Designing a minibinder against a Chloroflexales hydrogenase maturation protease

The binder covers a largely hydrophobic surface of the Chloroflexales hydrogenase maturation protease, where a leucine-rich helix lies near a proline, a glutamate and several loop residues. The structures and binding outcomes here are all computed, and none is an experimental measurement.

Target sequence: MPVRRLSAIGYRLSAMVVGYGSALRGDDAAGARVAATVARWDLPGVRAVAAHQLTPELAEPLSRAGLAIFVDARVGGGGVRLRALRPATALSSLDMHIGDPAALLALAHALYGRAPRAWMITLPAQQFTLGAPLSPLTRRALPVARRRIRRLIESAR

Starting binder, 63 residues in three helices and their loops: MSEVLKNFFNVDWDAMSPEDRKKKRKAMKKFIKRVREVLKEKPDNEELQELLDLALEWLAENP

In silico complex, binder last:
């Protein structure tokens, strides 16, 4: 490993996982809960962020990642879903995509000249009552989401 | 547009620790600097100009 291998020039991440949602509203916590667990895996070159919502300053670290994985709750049943993401086509469409990972990826490209390949993982969700715990539906989906994330990270290497 | 973009900056600021607030302000200052650099090359980008104005307003409201 010559001079540029790792942390001294560690502007590149192999993957960034962003899970978002309110911890105070039942199943809406799903994405953040998954991201918090991924952070505890302490995988080299992987950064995981648990947040209440997506914010524009995330564009910079996303621009340095090879892979992005966004994790959120989805109203309704079914299982954990994976969907490949594309950046929004232009910033002028941001208001149609506010709070959407596609808008954040477009911002990363506009400001920093690149955006990672990205996936959206959604967990099924049915209970959003203030103060409620995770429903059994969402709770059973957590390990499935974590396995999907691990596979994505491993195949991107 | 401006109301939608303000939602991008809408975080639970009052619930954040002093250390997390400091990190957020620092990250926002870096974001502002980068937006200004891009606007020098693309001064006609109205969306980035609005985003800059909102980020500056946010920073002023969150000292």
């Amino acid at each position: 490993m010559p001079v540029r291998r790792l942390s001294a020039i560690g502007y590149r991440l192999s993957a960034m996982v962003v899970g978002y949602g309110s911890a105070l509203r039942g199943d809406d916590a799903a994405g953040a809960r998954v991201a918090a667990t991924v952070a505890r895996w302490d995988l080299p070159g992987v950064r995981a962020v648990a947040a209440h919502q997506l914010t524009p300053e995330l564009a910079e670290p996303l621009s340095r990642a090879g892979l992005a994985i966004f994790v959120d709750a989805r109203v309704g049943g079914g299982g954990v879903r994976l969907r490949a993401l594309r950046p929004a086509t232009a910033l002028s469409s941001l208001d149609m995509h506010i709070g959407d990972p596609a808008a954040l990826l477009a911002l990363a490209h506009a400001l920093y000249g690149r955006a990672p390949r990205a996936w959206m993982i959604t967990l099924p969700a049915q209970q959003f009552t203030l103060g409620a715990p995770l429903s059994p539906l969402t709770r059973r989906a957590l390990p499935v989401a974590r396995r999907r994330i691990r596979r994505l990270i491993e195949s991107a290497r | 547009m401006s109301e939608v973009l303000k939602n991008f900056f809408n975080v639970d600021w009052d619930a954040m620790s002093p250390e997390d607030r400091k990190k957020k302000r620092k990250a926002m200052k870096k974001f502002i600097k980068r937006v200004r650099e891009v606007l020098k090359e693309k001064p006609d980008n109205e969306e980035l100009q609005e985003l800059l104005d909102l980020a500056l307003e946010w920073l002023a409201e969150n000292p």

At the start, binder F8 rests against target P56 and I98, binder F31 meets target P56, L107 and L111, and binder K24 forms a salt bridge with target E57. Each trial modifies the current lead, meaning the best design so far.

Trial 1. The binder is modified through R34Y and E47L, and its predicted affinity falls sharply. Beforehand, binder R34 in helix 2 hydrogen-bonds to the target L111 backbone and leans on target Y112, while binder E47 in helix 3 touches target L91 and S92. The variant cannot be placed reliably on the target, so blaming the lost arginine is only an inference.

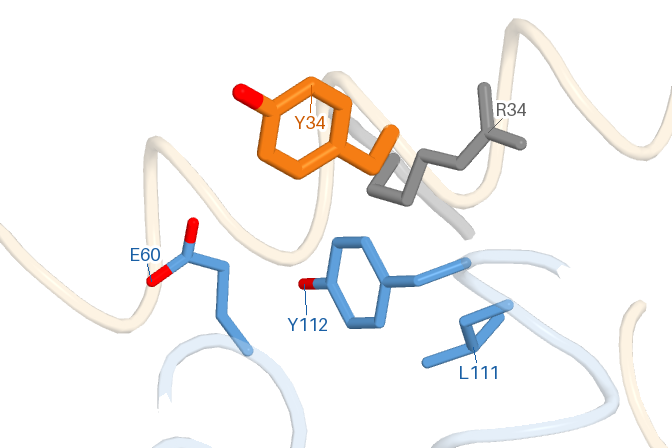
R34Y beside target E60, L111 and Y112, with the old side chain gray, the new one orange and target residues blue. In every panel, a dashed line is a polar contact in that particular model; the text goes by what most predictions agree on, which may be fewer bonds.

Trial 2. Consider N7V and D12N, which tend to leave predicted binding alone. Binder position 7 in helix 1 goes from grazing target Q53 to making a backbone hydrogen bond with it, and loop position 12 keeps its contact with target H52. The starting design remains the current lead.

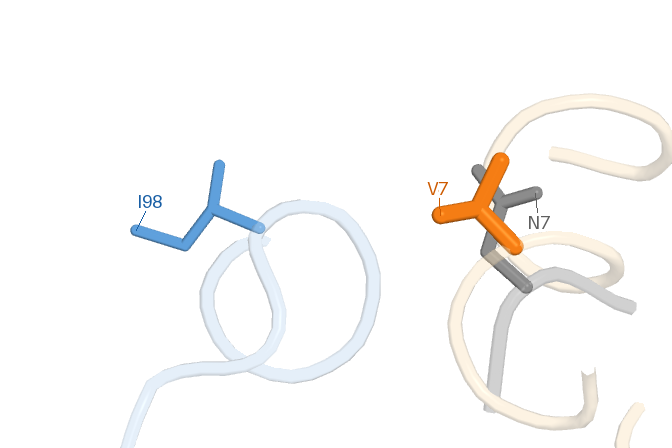
N7V with target I98.

Trial 3. Here is the binder carrying N10I and L51S, which roughly matches the current lead in modelled binding. Binder loop residue 10 still bonds to target Q53 through its backbone, which needs no particular side chain. In helix 3, the small S51 nearly loses touch with target L107, while binder F8 gains target L54. Neither substitution is kept.

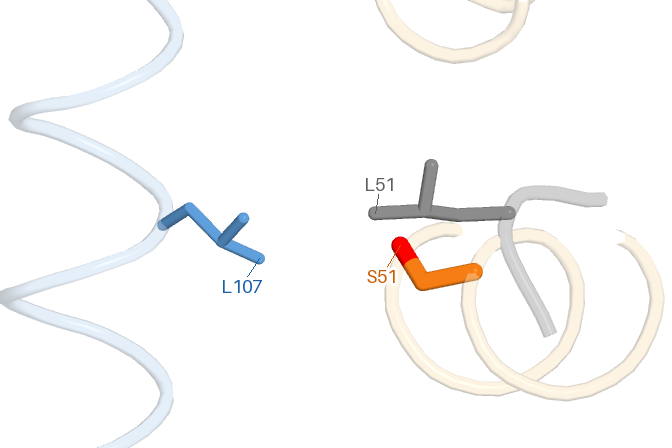
L51S with target L107.

Trial 4. What F8W and N10V do to predicted binding is strengthen it. In binder helix 1, W8 keeps target P56 and trades I98 for A103, L104 and L107. Binder N7 picks up target I98, and V10 preserves the backbone bond to target Q53. The larger ring plausibly fills this nonpolar patch better, although its effect is not isolated. Both substitutions carry forward.

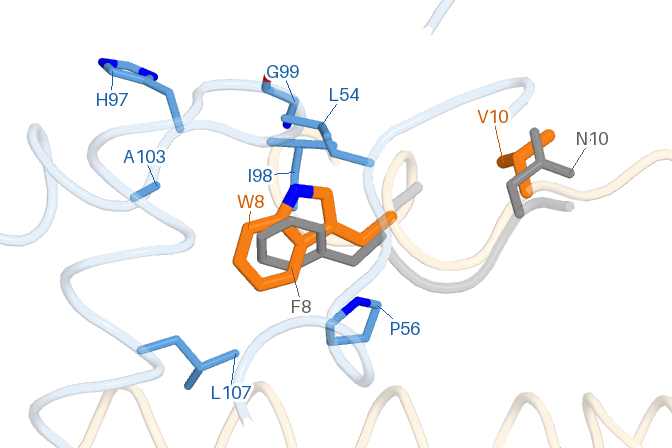
F8W and N10V with target L54, P56, I98, A103 and L107.

Trial 5. The model suggests that W8K with F31L enhances recognition of the target. Binder K8 has no stable contact, and L31 in helix 2 keeps target P56 but leaves L107 and L111. The binder repositions, bringing its M28 against target E57 and M96 and its L51 against target P56. The new fit may outweigh the loss of tryptophan, since the local contacts alone do not explain the gain. This becomes the current lead.

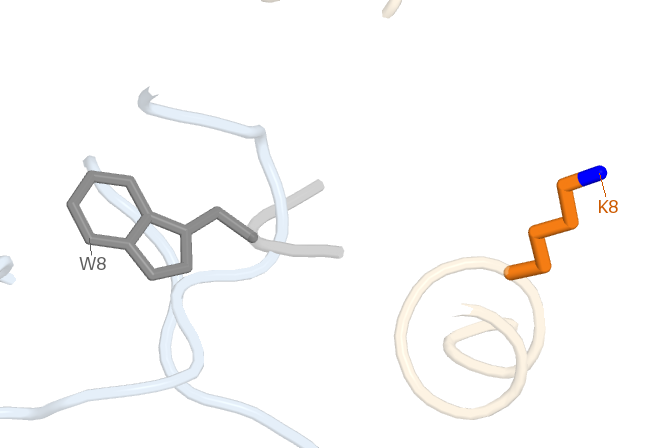
W8K, with the old binder laid onto the new pose.

Trial 6. Relative to the current lead, K24H and L31F make a far poorer predicted binder. In helix 2, H24 hydrogen-bonds to target E57 where lysine rested against it, and F31 reaches target E57 and L111 as well as P56. The binder moves, however, and its M28 leaves target E57. The ring may be too bulky for this arrangement, or the loss of lysine's charge may hurt.

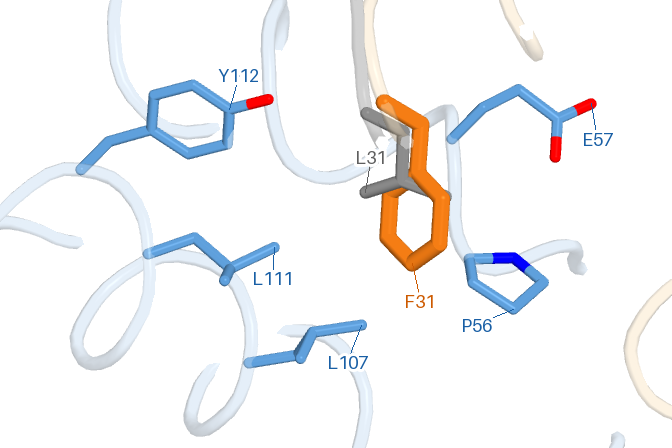
L31F with target P56, E57, L107, L111 and Y112.

Trial 7. Through V4K, K8W, V35L and E47I, the binder's predicted affinity rises. In a shifted pose, W8 hydrogen-bonds to the target L54 backbone and nestles among target P56, L94, I98, A103, L104 and L107. Binder K4 only brushes target D95 and I98, while L35 and I47 maintain contact with target L111 and L91, respectively. Tryptophan's broad ring and NH donor suit such a pocket, but the gain belongs to the set, and all four are kept.

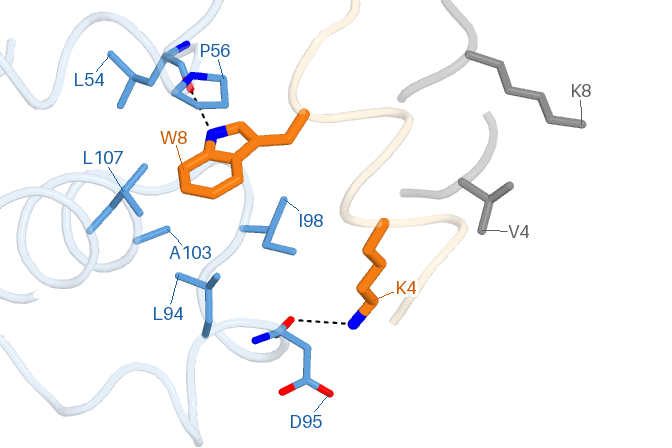
K8W and V4K with target L54, P56, L94, D95, I98, A103 and L107, the old binder laid onto the new pose.

Trial 8. Take M1L and L54F, which leave expected binding about the same. The binder's first residue touches target D95 either way, and binder position 54 in helix 3 has no lasting contact before or after. The current lead stands.

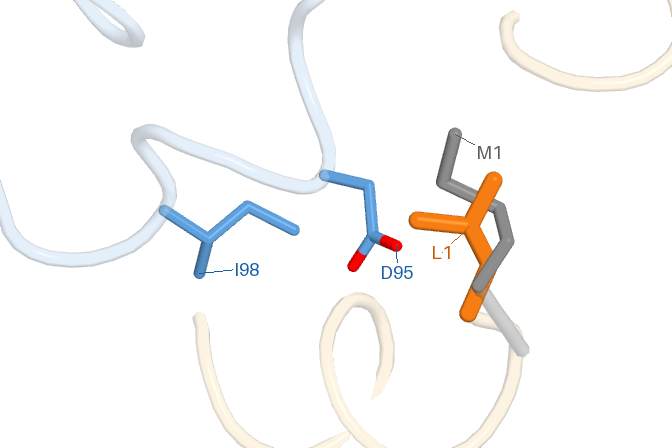
M1L with target D95 and I98.

Trial 9. This binder carries M1L, W8M, A15G and N62H, and is predicted to underperform the current lead. Of the pocket contacts, M8 retains only target P56, and methionine cannot donate the hydrogen bond to target L54. Binder L1 leaves target D95, while loop positions 15 and 62 stay off the interface. Losing tryptophan is the likeliest cause, though it is not tested alone.

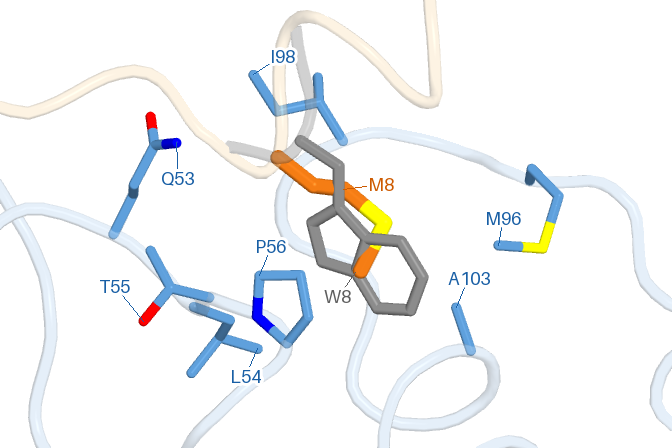
W8M with target L54, P56, M96, I98 and A103.

Trial 10. What L5I, N7D, F9K and V10I do to modelled binding is weaken it. Binder residue 5 in helix 1 loses target I98, and residues 7 and 10 lose their backbone bonds to target Q53. Binder K9 makes a backbone bond to target T55, leaving target P56 to I10. As the binder shifts, W8 also loses its hydrogen bond, suggesting that its neighbours help seat it.

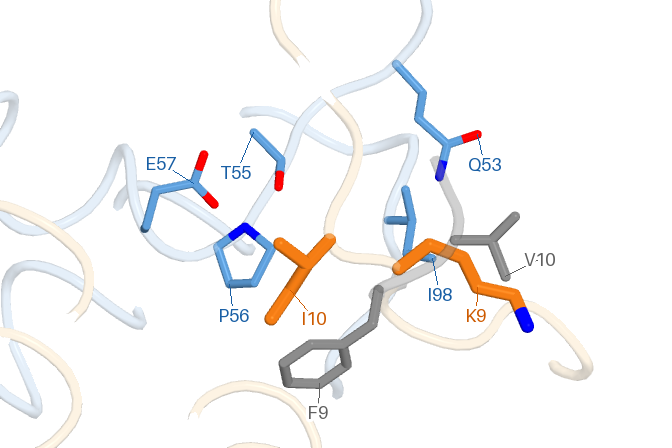
F9K and V10I with target Q53, T55, P56, E57 and I98.

Trial 11. The model suggests that K4I, W8F, V10N and L35V greatly hinder recognition. In an altered pose, binder F8 still meets target P56, A103 and L104, but misses L94, I98 and L107 and has no ring NH to offer target L54. Binder I4 finds target M96, and positions 10 and 35 keep their partners. An aromatic ring alone may not replace tryptophan here.

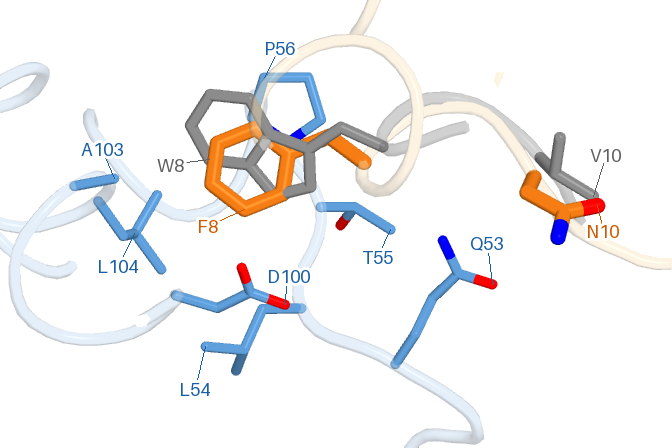
W8F and V10N with target Q53, L54, P56, A103 and L104, the old binder laid onto the new pose.

Trial 12. Compared with the current lead, D44G and L56K give an equivalent predicted binder. These binder positions, in a loop and helix 3 respectively, do not engage the target steadily in either form. Neither substitution is adopted.

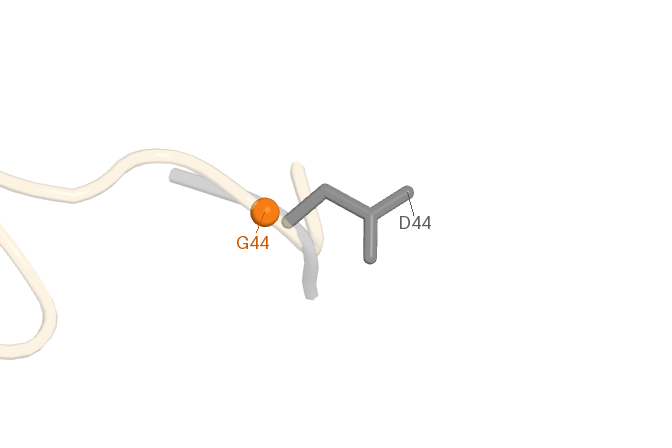
D44G on the binder.

Trial 13. With L31Q and L48Y, computed affinity falls steeply. Binder Q31 keeps target P56, adds L111 and hydrogen-bonds to the E57 backbone, while Y48 in helix 3 adds target A110 to its L91 contact. These gains do not explain the drop. Burying a polar amide among hydrophobic residues may be costly, as may accommodating tyrosine.

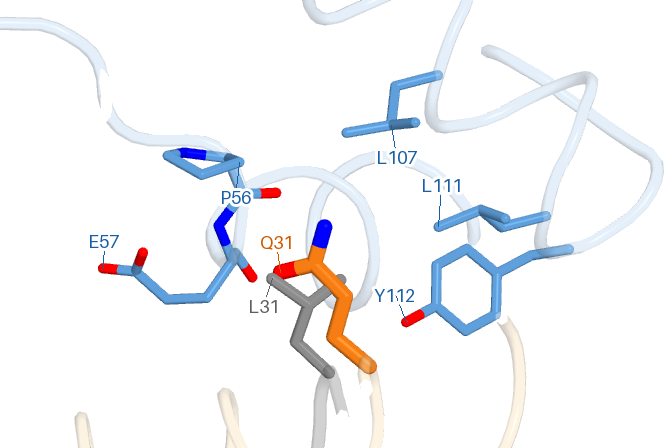
L31Q with target P56, E57, L107, L111 and Y112.

Trial 14. Consider M28R, L31V, I47E and D53N, which make predicted binding much worse. Binder R28 gains a salt bridge to target E57, V31 keeps target P56 and E57, E47 touches target L91 and S92, and N53 stays unengaged. Yet the binder moves, breaking the hydrogen bonds from its W8 to target L54 and its K24 to target T55. That disturbance may cost more than the salt bridge returns.

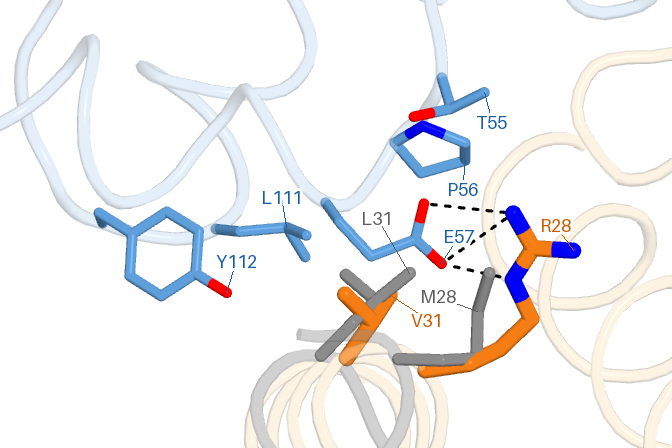
L31V and M28R with target T55, P56, E57, L111 and Y112.

Trial 15. Here the binder carries L5F and V10T, and trails the current lead in predicted binding. Binder F5 lies against target M96 instead of I98, while T10 keeps the backbone bond to target Q53. Binder W8 loses target L94, I98 and its hydrogen bond, perhaps because the bulkier neighbour rearranges the pocket.

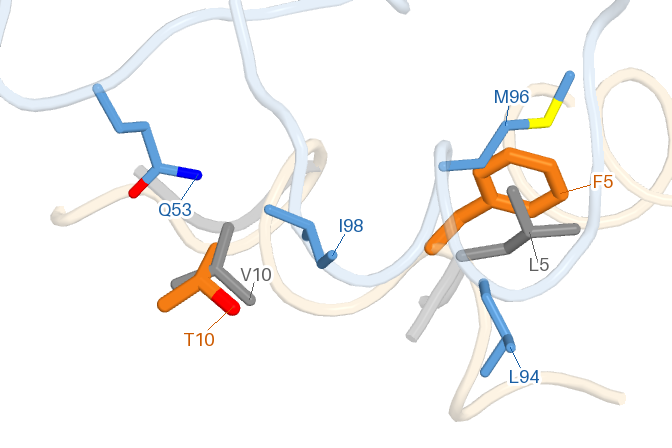
L5F and V10T with target Q53, L94, M96 and I98.

Trial 16. What M1L, E41A, Q49E and D53K do to predicted binding is leave it much as is. Binder L1 keeps target D95, and the other substitutions alter charges on helices 2 and 3 without settled target contacts. None is retained.

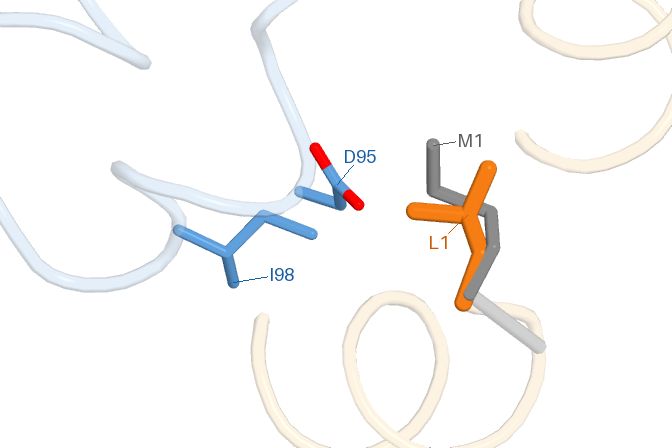
M1L with target D95 and I98.

The best design overall comes from trial 7 and is predicted to bind far better than the start. Its net substitutions are V4K, F8W, N10V, F31L, V35L and E47I.

Final sequence: MSEKLKNWFVVDWDAMSPEDRKKKRKAMKKLIKRLREVLKEKPDNEILQELLDLALEWLAENP

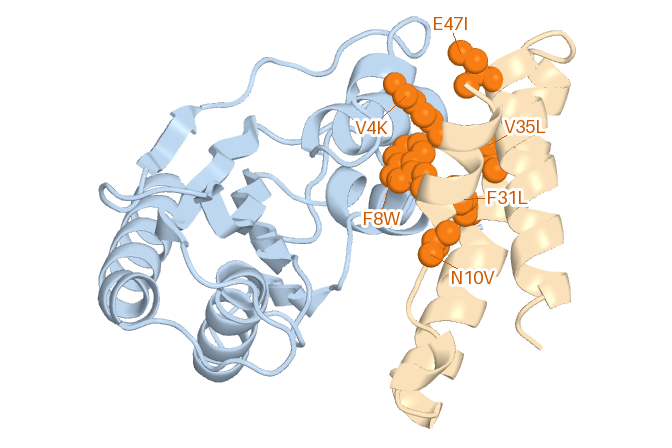
The final complex, with the target pale blue, the binder pale orange and side chains that differ from the start as orange spheres.

For this target, the predictions favor tryptophan at binder position 8, filling the pocket around target P56, I98 and L107 and bonding to the target L54 backbone, although trial 5 shows that another pose can manage without it. Binder L5 and F9 supply flanking hydrophobic contacts, while positions 7 and 10 hold target Q53 through the backbone and tolerate several side chains. In helix 2, the favored arrangement has leucine at 31 against target P56, lysine at 24 paired with target E57, and arginine at 34 bonded to the target L111 backbone. Aliphatic residues at binder 35 and 38 cover target L111, and those at 47 and 48 cover target L91.

Since every trial combines substitutions, what to avoid is inferred: replacing binder R34, swapping W8 for methionine or phenylalanine, disturbing L5 and F9, or putting an aromatic, polar or shorter residue at 31. The predictions favor preserving this hydrophobic fit over adding polar contacts at its expense.